# Fitting a minibinder to a greasy surface edged with charge

How do you grip a surface where oily and charged side chains sit next to each other? The site on this DUF4296 domain-containing protein from Sphingobacterium mixes both, along with loops that expose their backbone. A binder has to cover the hydrophobic parts while finding partners for any polar groups it cuts off from water.

Target sequence: MTHSRLLFLTFLSIALLTACEVGKKVDRTNYDHLTIEELAKGDQLIDFSDSMLMGPIDINKLTNDDAKIAKAAVYRIYSNLELKDNQYLFRVKDAEKLHLSERVFDKYVKDIEEMNAHVRKEDEMEKLEPISSEYLNSLLK

Starting minibinder, 70 residues: MEYRLVKIFKAKDSKGKSKRVAIYKTDSGRYFYAIPLGGQNYAPGLGESVSDDEYDTLEEAIEAAKKDLQ

The predicted pose of the binder on its target:
Amino acid sequence: MTHSRLLFLTFLSIALLTACEVGKKVDRTNYDHLTIEELAKGDQLIDFSDSMLMGPIDINKLTNDDAKIAKAAVYRIYSNLELKDNQYLFRVKDAEKLHLSERVFDKYVKDIEEMNAHVRKEDEMEKLEPISSEYLNSLLK
Amino acid sequence: MEYRLVKIFKAKDSKGKSKRVAIYKTDSGRYFYAIPLGGQNYAPGLGESVSDDEYDTLEEAIEAAKKDLQ
Repeated sequence: MTHSRLLFLTFLSIALLTACEVGKKVDRTNYDHLTIEELAKGDQLIDFSDSMLMGPIDINKLTNDDAKIAKAAVYRIYSNLELKDNQYLFRVKDAEKLHLSERVFDKYVKDIEEMNAHVRKEDEMEKLEPISSEYLNSLLK
Repeated sequence: MEYRLVKIFKAKDSKGKSKRVAIYKTDSGRYFYAIPLGGQNYAPGLGESVSDDEYDTLEEAIEAAKKDLQ
């Protein structure tokens, strides 16, 4: 009993400390030598700058380096989606397996689940489009 | 980060291509729009246009997005 309570409190403290480090900036020199395709299909950890997390990204307002990072992240997320019953489903819902930081992964999970809930609740004629290989390949350019 | 999706609608750009537009509401009760990259294959975290301004009403955000598409 007592040891289980101590382990729980210790685990909770460690989790809180990990959350406090989420705001660190990404060292972009780790990406400079990679093309978009190499980054998107690779295993380098992708994280965003704080400004990239503040809202939906406008690709036309990013530097070329940030656009490469954003396209690679979206490639990893969207290649992990499938469309079933007008809902985007994650094949793998795990930031570490996609080599995404928790905050980048959580951004896209939030956006996708909000979209799923919206089209389901509204029962509108809004049909979600399958994620095509043509769309995914367009991100790699 | 403190925004939620409130509306999706389709509109045509100046070339007649159909684009999906998302409208978001902030915690302050104002609205902004995003036009997802690719248009037809909406991409909620990656836009080809996101409004610079926030609007007081949903209708103002809708109208602004339609003007941006022209």

All structures and binding effects here come from computation, not from measurement. Each mutant is built on the best design so far and compared with it.

## L5K and S51Y

The binder's L5, on strand 1, rests against target helix residues E114, M115 and H118, while loop residue S51 grazes the target's K61. Predicted binding after L5K and S51Y is far worse than that of the starting design.

K5 forms a salt bridge with the target's D111, and Y51 finds no lasting partner. The bridge probably cannot repay the lost leucine packing, though either swap could contribute.

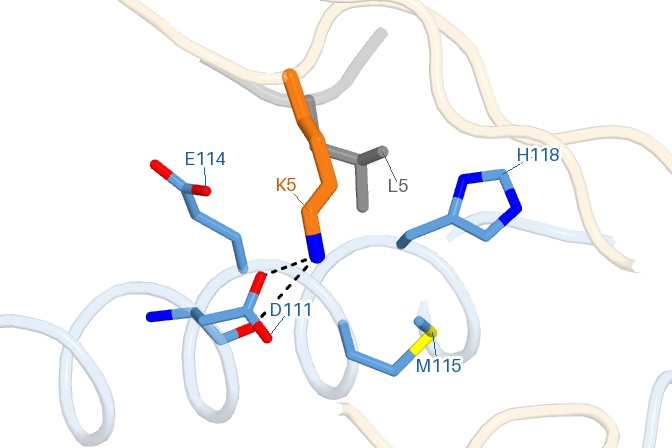
L5K near target D111, E114, M115 and H118, with the old side chain gray, the new one orange and target residues blue. Only one of the repeated predictions is pictured each time, with dashes for its possible hydrogen bonds; a bond that most other predictions lack is treated as absent in the text.

## L5R and L46I

This mutant pairs another swap of L5 with one of loop residue L46, which nestles among the target's I57, I59 and V74. The prediction for the pair: worse binding.

R5 pairs with target D111 and E114, and I46 adds target A70 and Y108. But the binder shifts and its Y3 leaves the target's G55 and P56, which may outweigh those gains.

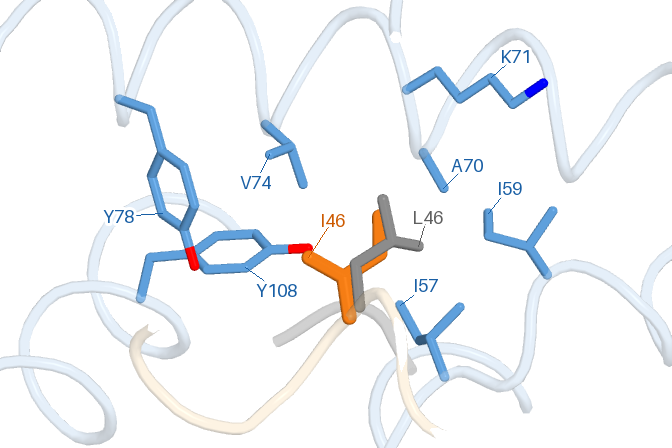
L46I among target I57, I59, A70, V74 and Y108.

## Y3R

On strand 1, the binder's Y3 lies against G55 and P56 in a target loop. The modelled effect of Y3R is reduced binding.

R3 makes salt bridges with target D111 and E114 but sits near the target's positive K107. Lost ring packing and charge repulsion are plausible costs.

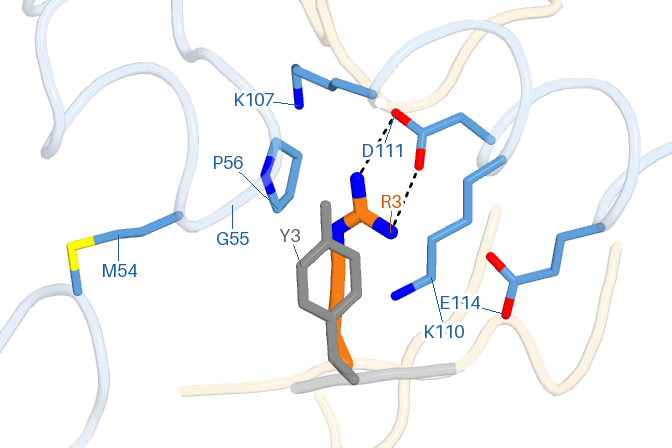
Y3R with target G55, P56, K107, D111 and E114.

## V6I and Y24R

The binder's V6 only brushes target H118, while Y24, on strand 2, leans on target P56. Together, V6I and Y24R are predicted to make the design bind worse.

I6 remains peripheral and R24 has no stable contact. Aromatic rings stack well on proline, so losing the tyrosine is the likelier cause.

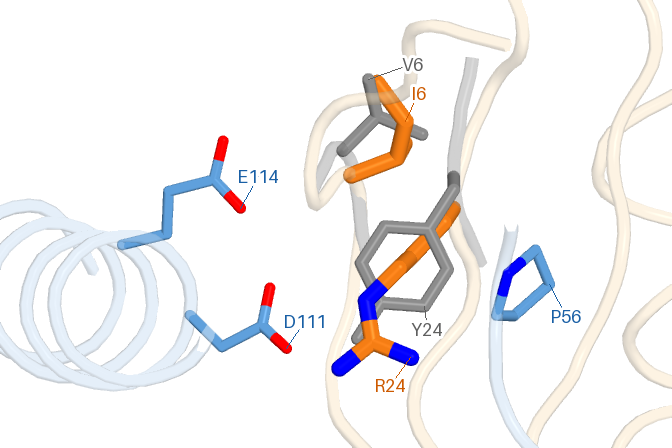
Y24R and V6I with target P56, D111 and E114.

## I8M

The binder's I8, on strand 1, sits against target M115 and H118. With I8M, the complex is expected to hold about as before.

M8 keeps both partners and adds a backbone hydrogen bond with H118. Either hydrophobic side chain seems to serve, and I8 stays.

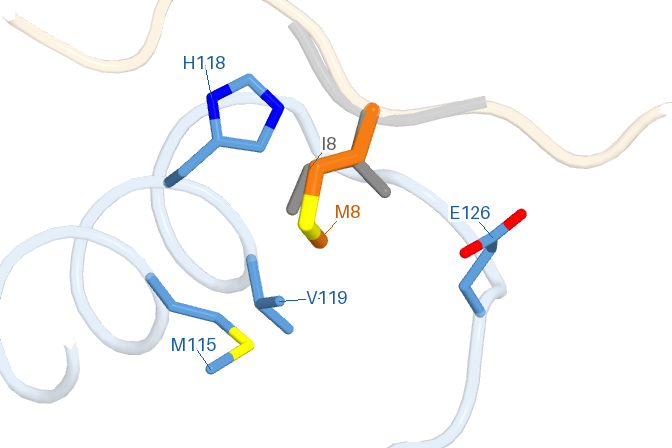
I8M beside target M115 and H118.

## G38N and G47Y

Of these binder loop glycines, G38 hardly reaches target Y135, while G47 bonds backbone to backbone with target I57 and I59. Predicted binding after G38N and G47Y is better than that of the starting design, so both swaps carry forward.

N38 lies against Y135 and hydrogen-bonds to target S138. Y47 keeps the backbone bonds and covers target P56 and I57. The binder's Y42 also moves from target M115 to I131, S132 and Y135. Both new side chains plausibly fill unused space, but their contributions cannot be separated.

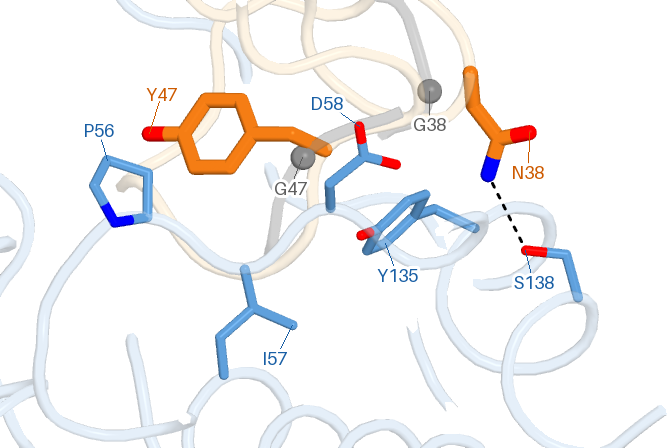
G47Y and G38N with target P56, I57, Y135 and S138.

## A43W and V50W

Binder loop residue A43 tucks against target Y78 and Y88, and V50, on strand 4, meets target P56 and D58. The computed verdict on two tryptophans: far worse binding than the best design so far.

W43 makes only glancing contact and loses the backbone bond to Y78. W50 keeps its packing but loses a backbone bond to target K61. At least one ring is probably too bulky.

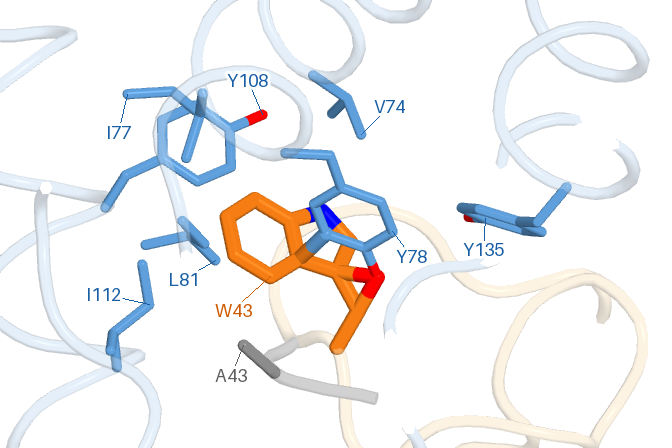
A43W among target V74, Y78, L81, Y108 and I112.

## Y42L and P44V

In the binder's loop, Y42 contacts target I131, S132 and Y135, while P44 touches target D111 and M115. Y42L and P44V leave predicted binding comparable, and neither is kept.

L42 turns to M115, while V44 meets target D111 and I112 and bonds through its backbone to target Y78. This looks like an even trade of contacts.

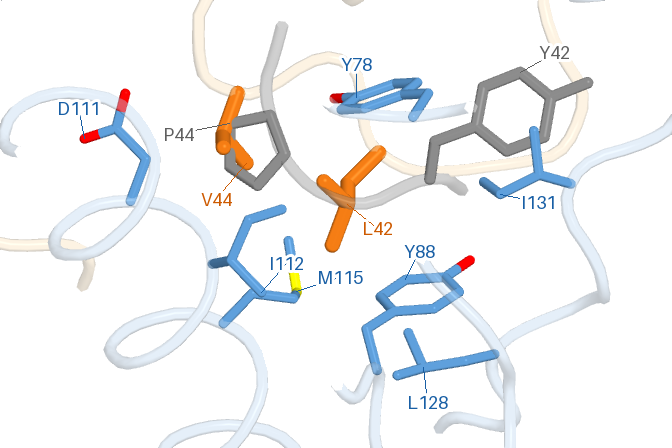
Y42L and P44V with target Y78, D111, I112, M115 and I131.

## Y42L and Y47M

Here Y42L accompanies a swap of the binder's Y47, which covers target P56 and I57. The pair makes the design bind no differently in the model and is set aside.

L42 reaches target M115 and L128, and M47 preserves the tyrosine's packing and backbone bonds. Position 47 apparently does not require a ring.

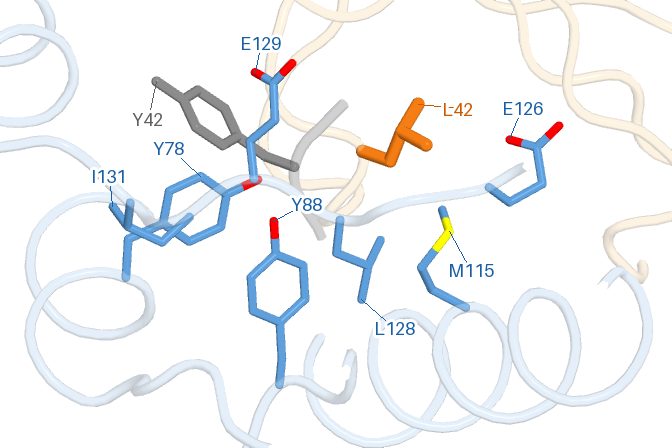
Y42L with target M115, L128 and I131.

## Y42T

The binder's Y42, still lying on target I131 and Y135, now becomes a small polar threonine. Owing to Y42T, the complex is predicted to strengthen, and this swap joins G38N and G47Y in the best design so far.

T42 fits against target L128 and E129, hydrogen-bonding to target Y88 and the E129 backbone. The binder's R20 regains a bond to the backbone of target K127. A hydroxyl on a short side chain may suit this spot, since leucine has none and tyrosine holds its own much farther out.

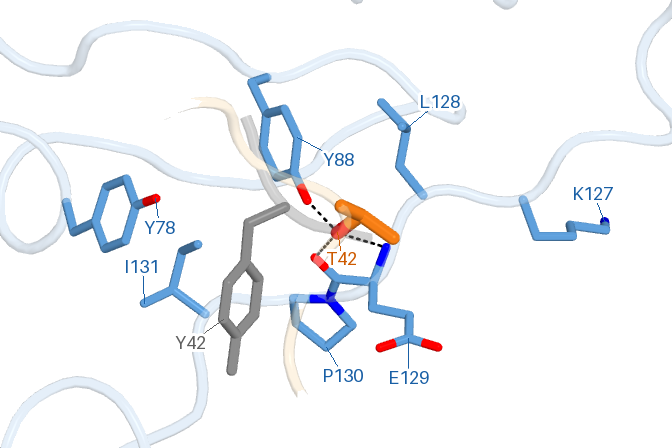
Y42T with target Y88, L128, E129 and I131.

## R4K and A43P

The binder's R4, on strand 1, skims target E114, and A43 adjoins target Y78 and Y88. The prediction for R4K with A43P: no real difference, so neither stays.

K4 remains marginal. P43 adds target L81, I112 and I131, but the binder's T42 loses its hydrogen bonds, possibly cancelling the gain.

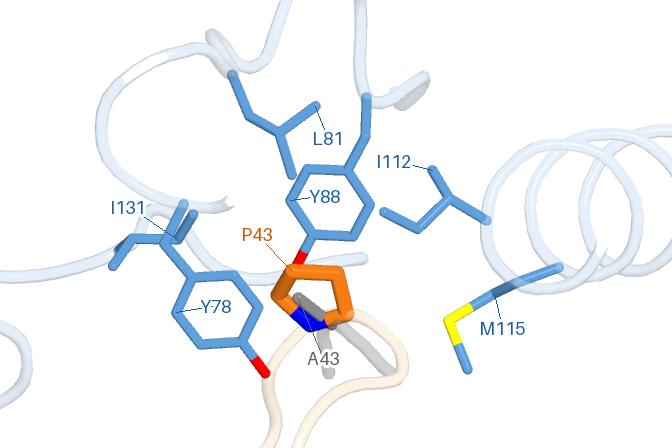
A43P among target Y78, L81, Y88, I112 and I131.

## A43P

This mutant changes only the binder's A43, beside target Y78 and Y88. Modelled binding is comparable to that of the best design so far, and alanine remains.

P43 again reaches target L81 and I131, while the binder's P44 loses a backbone bond to Y78. A compact ring seems to fit here without offering a net benefit.

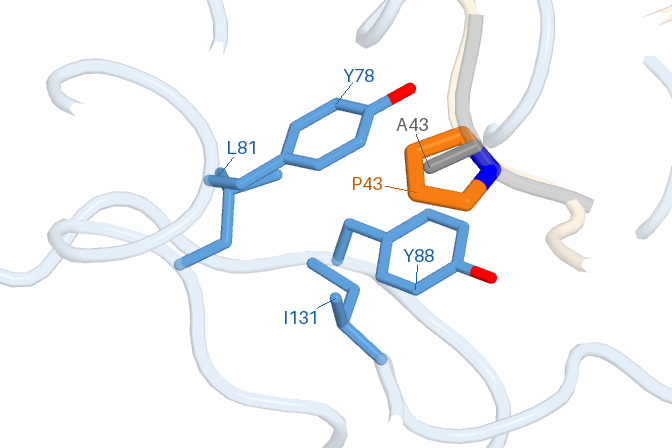
A43P with target Y78, L81, Y88 and I131.

## Y3T and N38L

The binder's Y3 now covers target M54, G55 and P56 and hydrogen-bonds to target K107 and D111, while N38 engages target Y135 and S138. Y3T and N38L are expected to make the design bind worse.

T3 retains only a backbone bond to target K110. L38 still touches Y135, but its side chain cannot hydrogen-bond to S138. Either loss could matter.

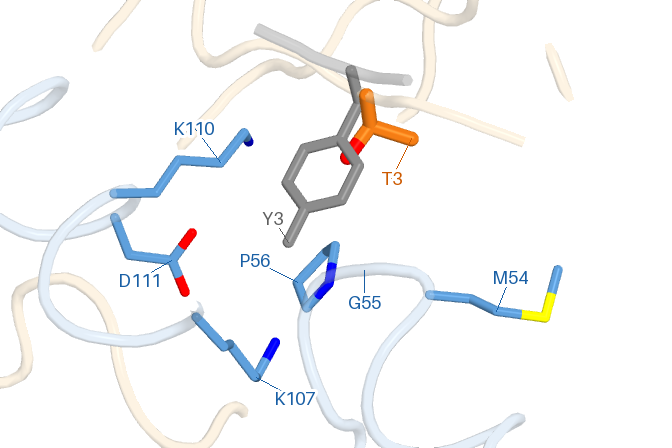
Y3T with target M54, P56, K107, K110 and D111.

## Y3K

Lysine alone now replaces the binder's Y3, which spans the target's P56 loop and D111 helix. With Y3K, the modelled complex weakens.

K3 manages just a hydrogen bond to the backbone of target M54. As with arginine, a flexible positive chain seems a poor substitute for a ring that packs.

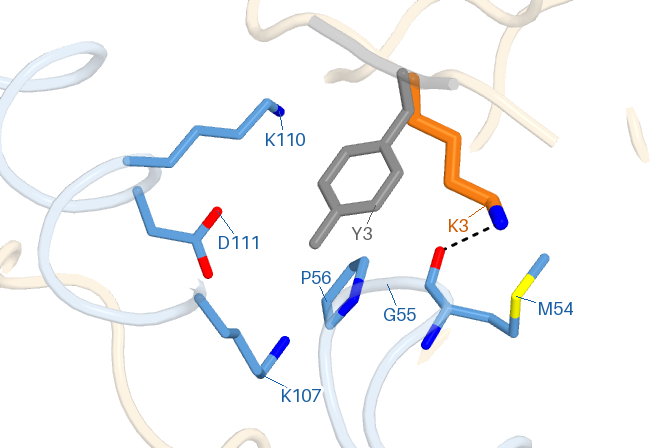
Y3K with target M54, G55, P56, K107 and D111.

## Q40E

Binder loop residue Q40 rests on target Y135. Predicted binding after Q40E is on par with that of the best design so far, which keeps its glutamine.

E40 leaves Y135 and sits near the target's negative E129, and the binder's T42 loses its hold on E129. These changes look unfavorable, so the contacts do not explain the tie.

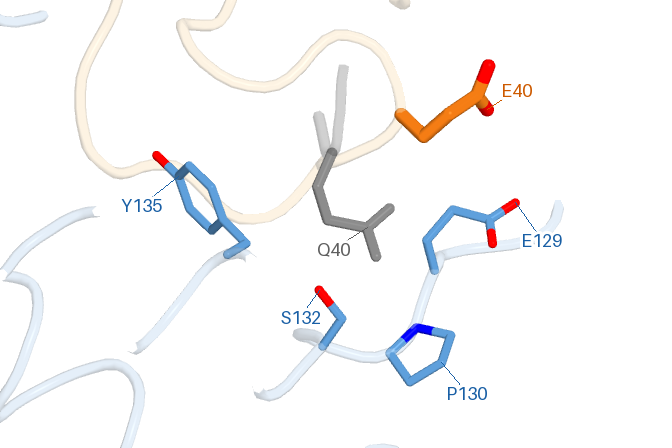
Q40E near target E129 and Y135.

## Y3M and E48M

Methionines replace the binder's Y3, on target M54 through P56, and strand 4 residue E48, whose backbone bonds to target N60. The computed verdict: far worse binding.

M48 keeps its bond, but M3 gives up target G55, P56, K107 and D111. The binder's G45 also loses a bond to target Y108. Earlier swaps make the missing tyrosine a likely cause, although E48M may add to the damage.

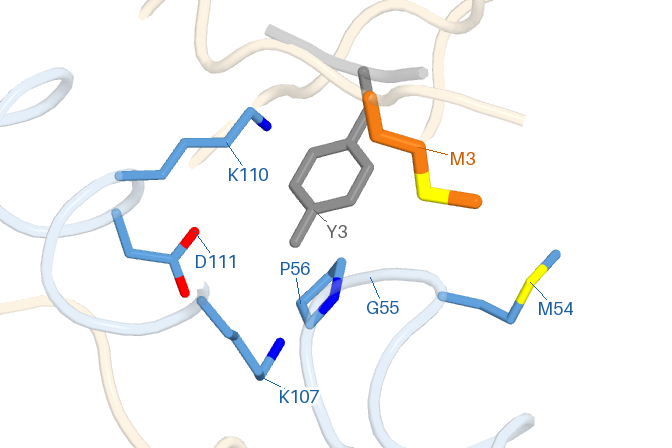
Y3M with target M54, G55, P56, K107 and D111.

## S51P

The binder's S51 lies in a loop, just within reach of target K61. S51P has little effect on predicted binding and is not kept.

P51 only grazes target D58 and K61, probably too lightly to matter.

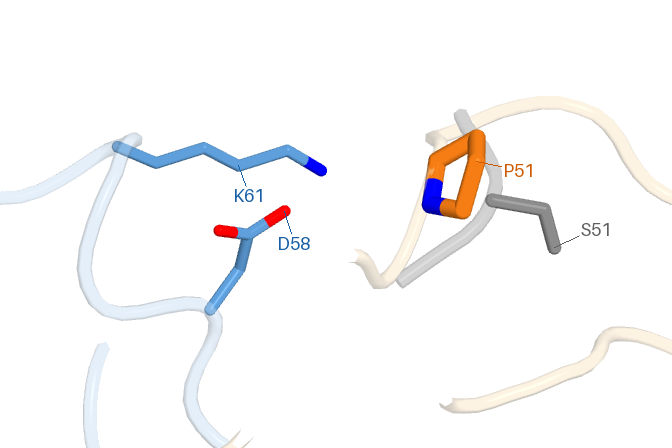
S51P near target D58 and K61.

## A34I

On strand 3, the binder's A34 makes slight contact with target P56. A34I is predicted to make the design bind far worse.

I34 does press on P56, but the binder's Y24 loses that contact, and its Y3 and T42 lose hydrogen bonds to target D111 and Y88 respectively. The branched side chain may act as a wedge in an already snug interface.

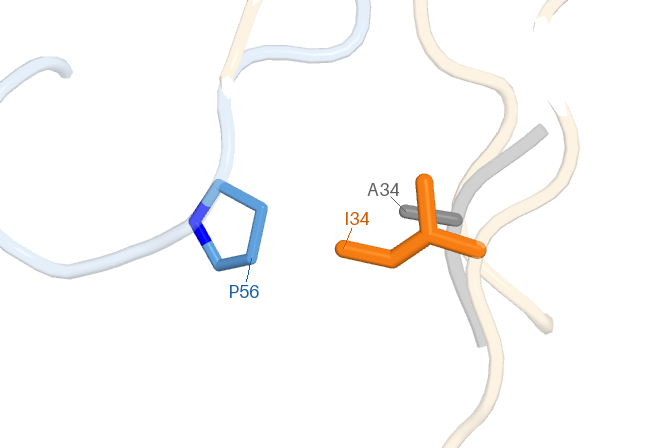
A34I beside target P56.

## I8D and L46F

The binder's I8 covers target M115 and H118, while L46 sits among target I57, A70, K71 and V74. Owing to I8D and L46F, the modelled complex weakens greatly.

D8 all but loses its partners. F46 trades I57 for target I59 and L139, and the binder's Y3, Y24 and T42 each lose a contact. A short acid on a greasy patch and a larger ring in the pocket could both be responsible.

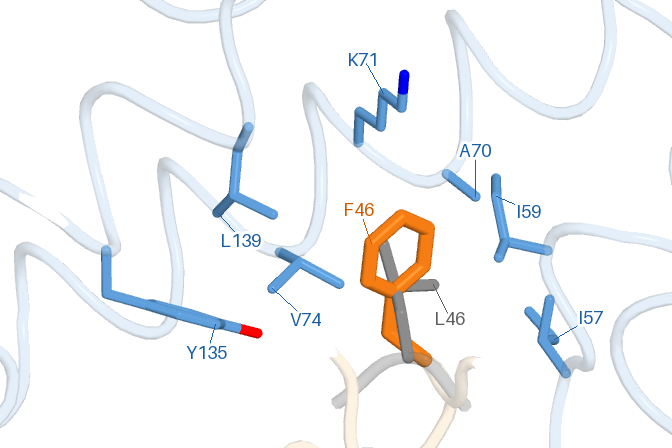
L46F among target I57, I59, A70, V74 and L139.

## G38N, Y42T and G47Y together

The best design overall carries these three swaps. It is predicted to bind far better than the start, with a confidently modelled interface.

Final sequence: MEYRLVKIFKAKDSKGKSKRVAIYKTDSGRYFYAIPLNGQNTAPGLYESVSDDEYDTLEEAIEAAKKDLQ

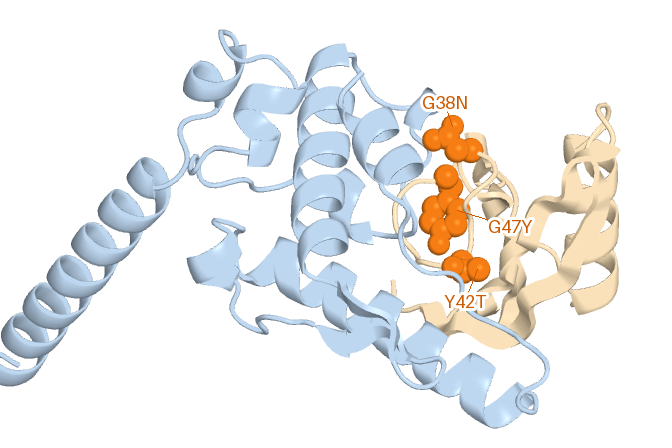
The final complex, with the target pale blue, the binder pale orange and the side chains from G38N, Y42T and G47Y as orange spheres.

## What this target wants

The predictions favor a close fit around the target's P56, supplied by the binder's Y3, Y24, F32, Y47 and V50. Tyrosine at position 3, which offers both packing and hydrogen bonds, is preferred over every alternative tried. Hydrophobic side chains at binder positions 5 and 8 suit target M115 and H118, and leucine at 46 suits the pocket by target V74.

In the binder's long loop, the models favor threonine at 42, a compact residue at 43, and asparagine at 38 together with tyrosine at 47, where methionine also appears tolerable. Backbone hydrogen bonds run along this loop into strand 4, and the binder's R20 and D52 add salt bridges to target E126 and K61.

The predictions argue against trading packing for charge at binder positions 3, 5, 8 and 24, and against extra bulk at 34, 43, 46 and 50, though only positions 3 and 34 have such swaps tested alone. On this surface, a new contact seems to help only when the fit around it survives.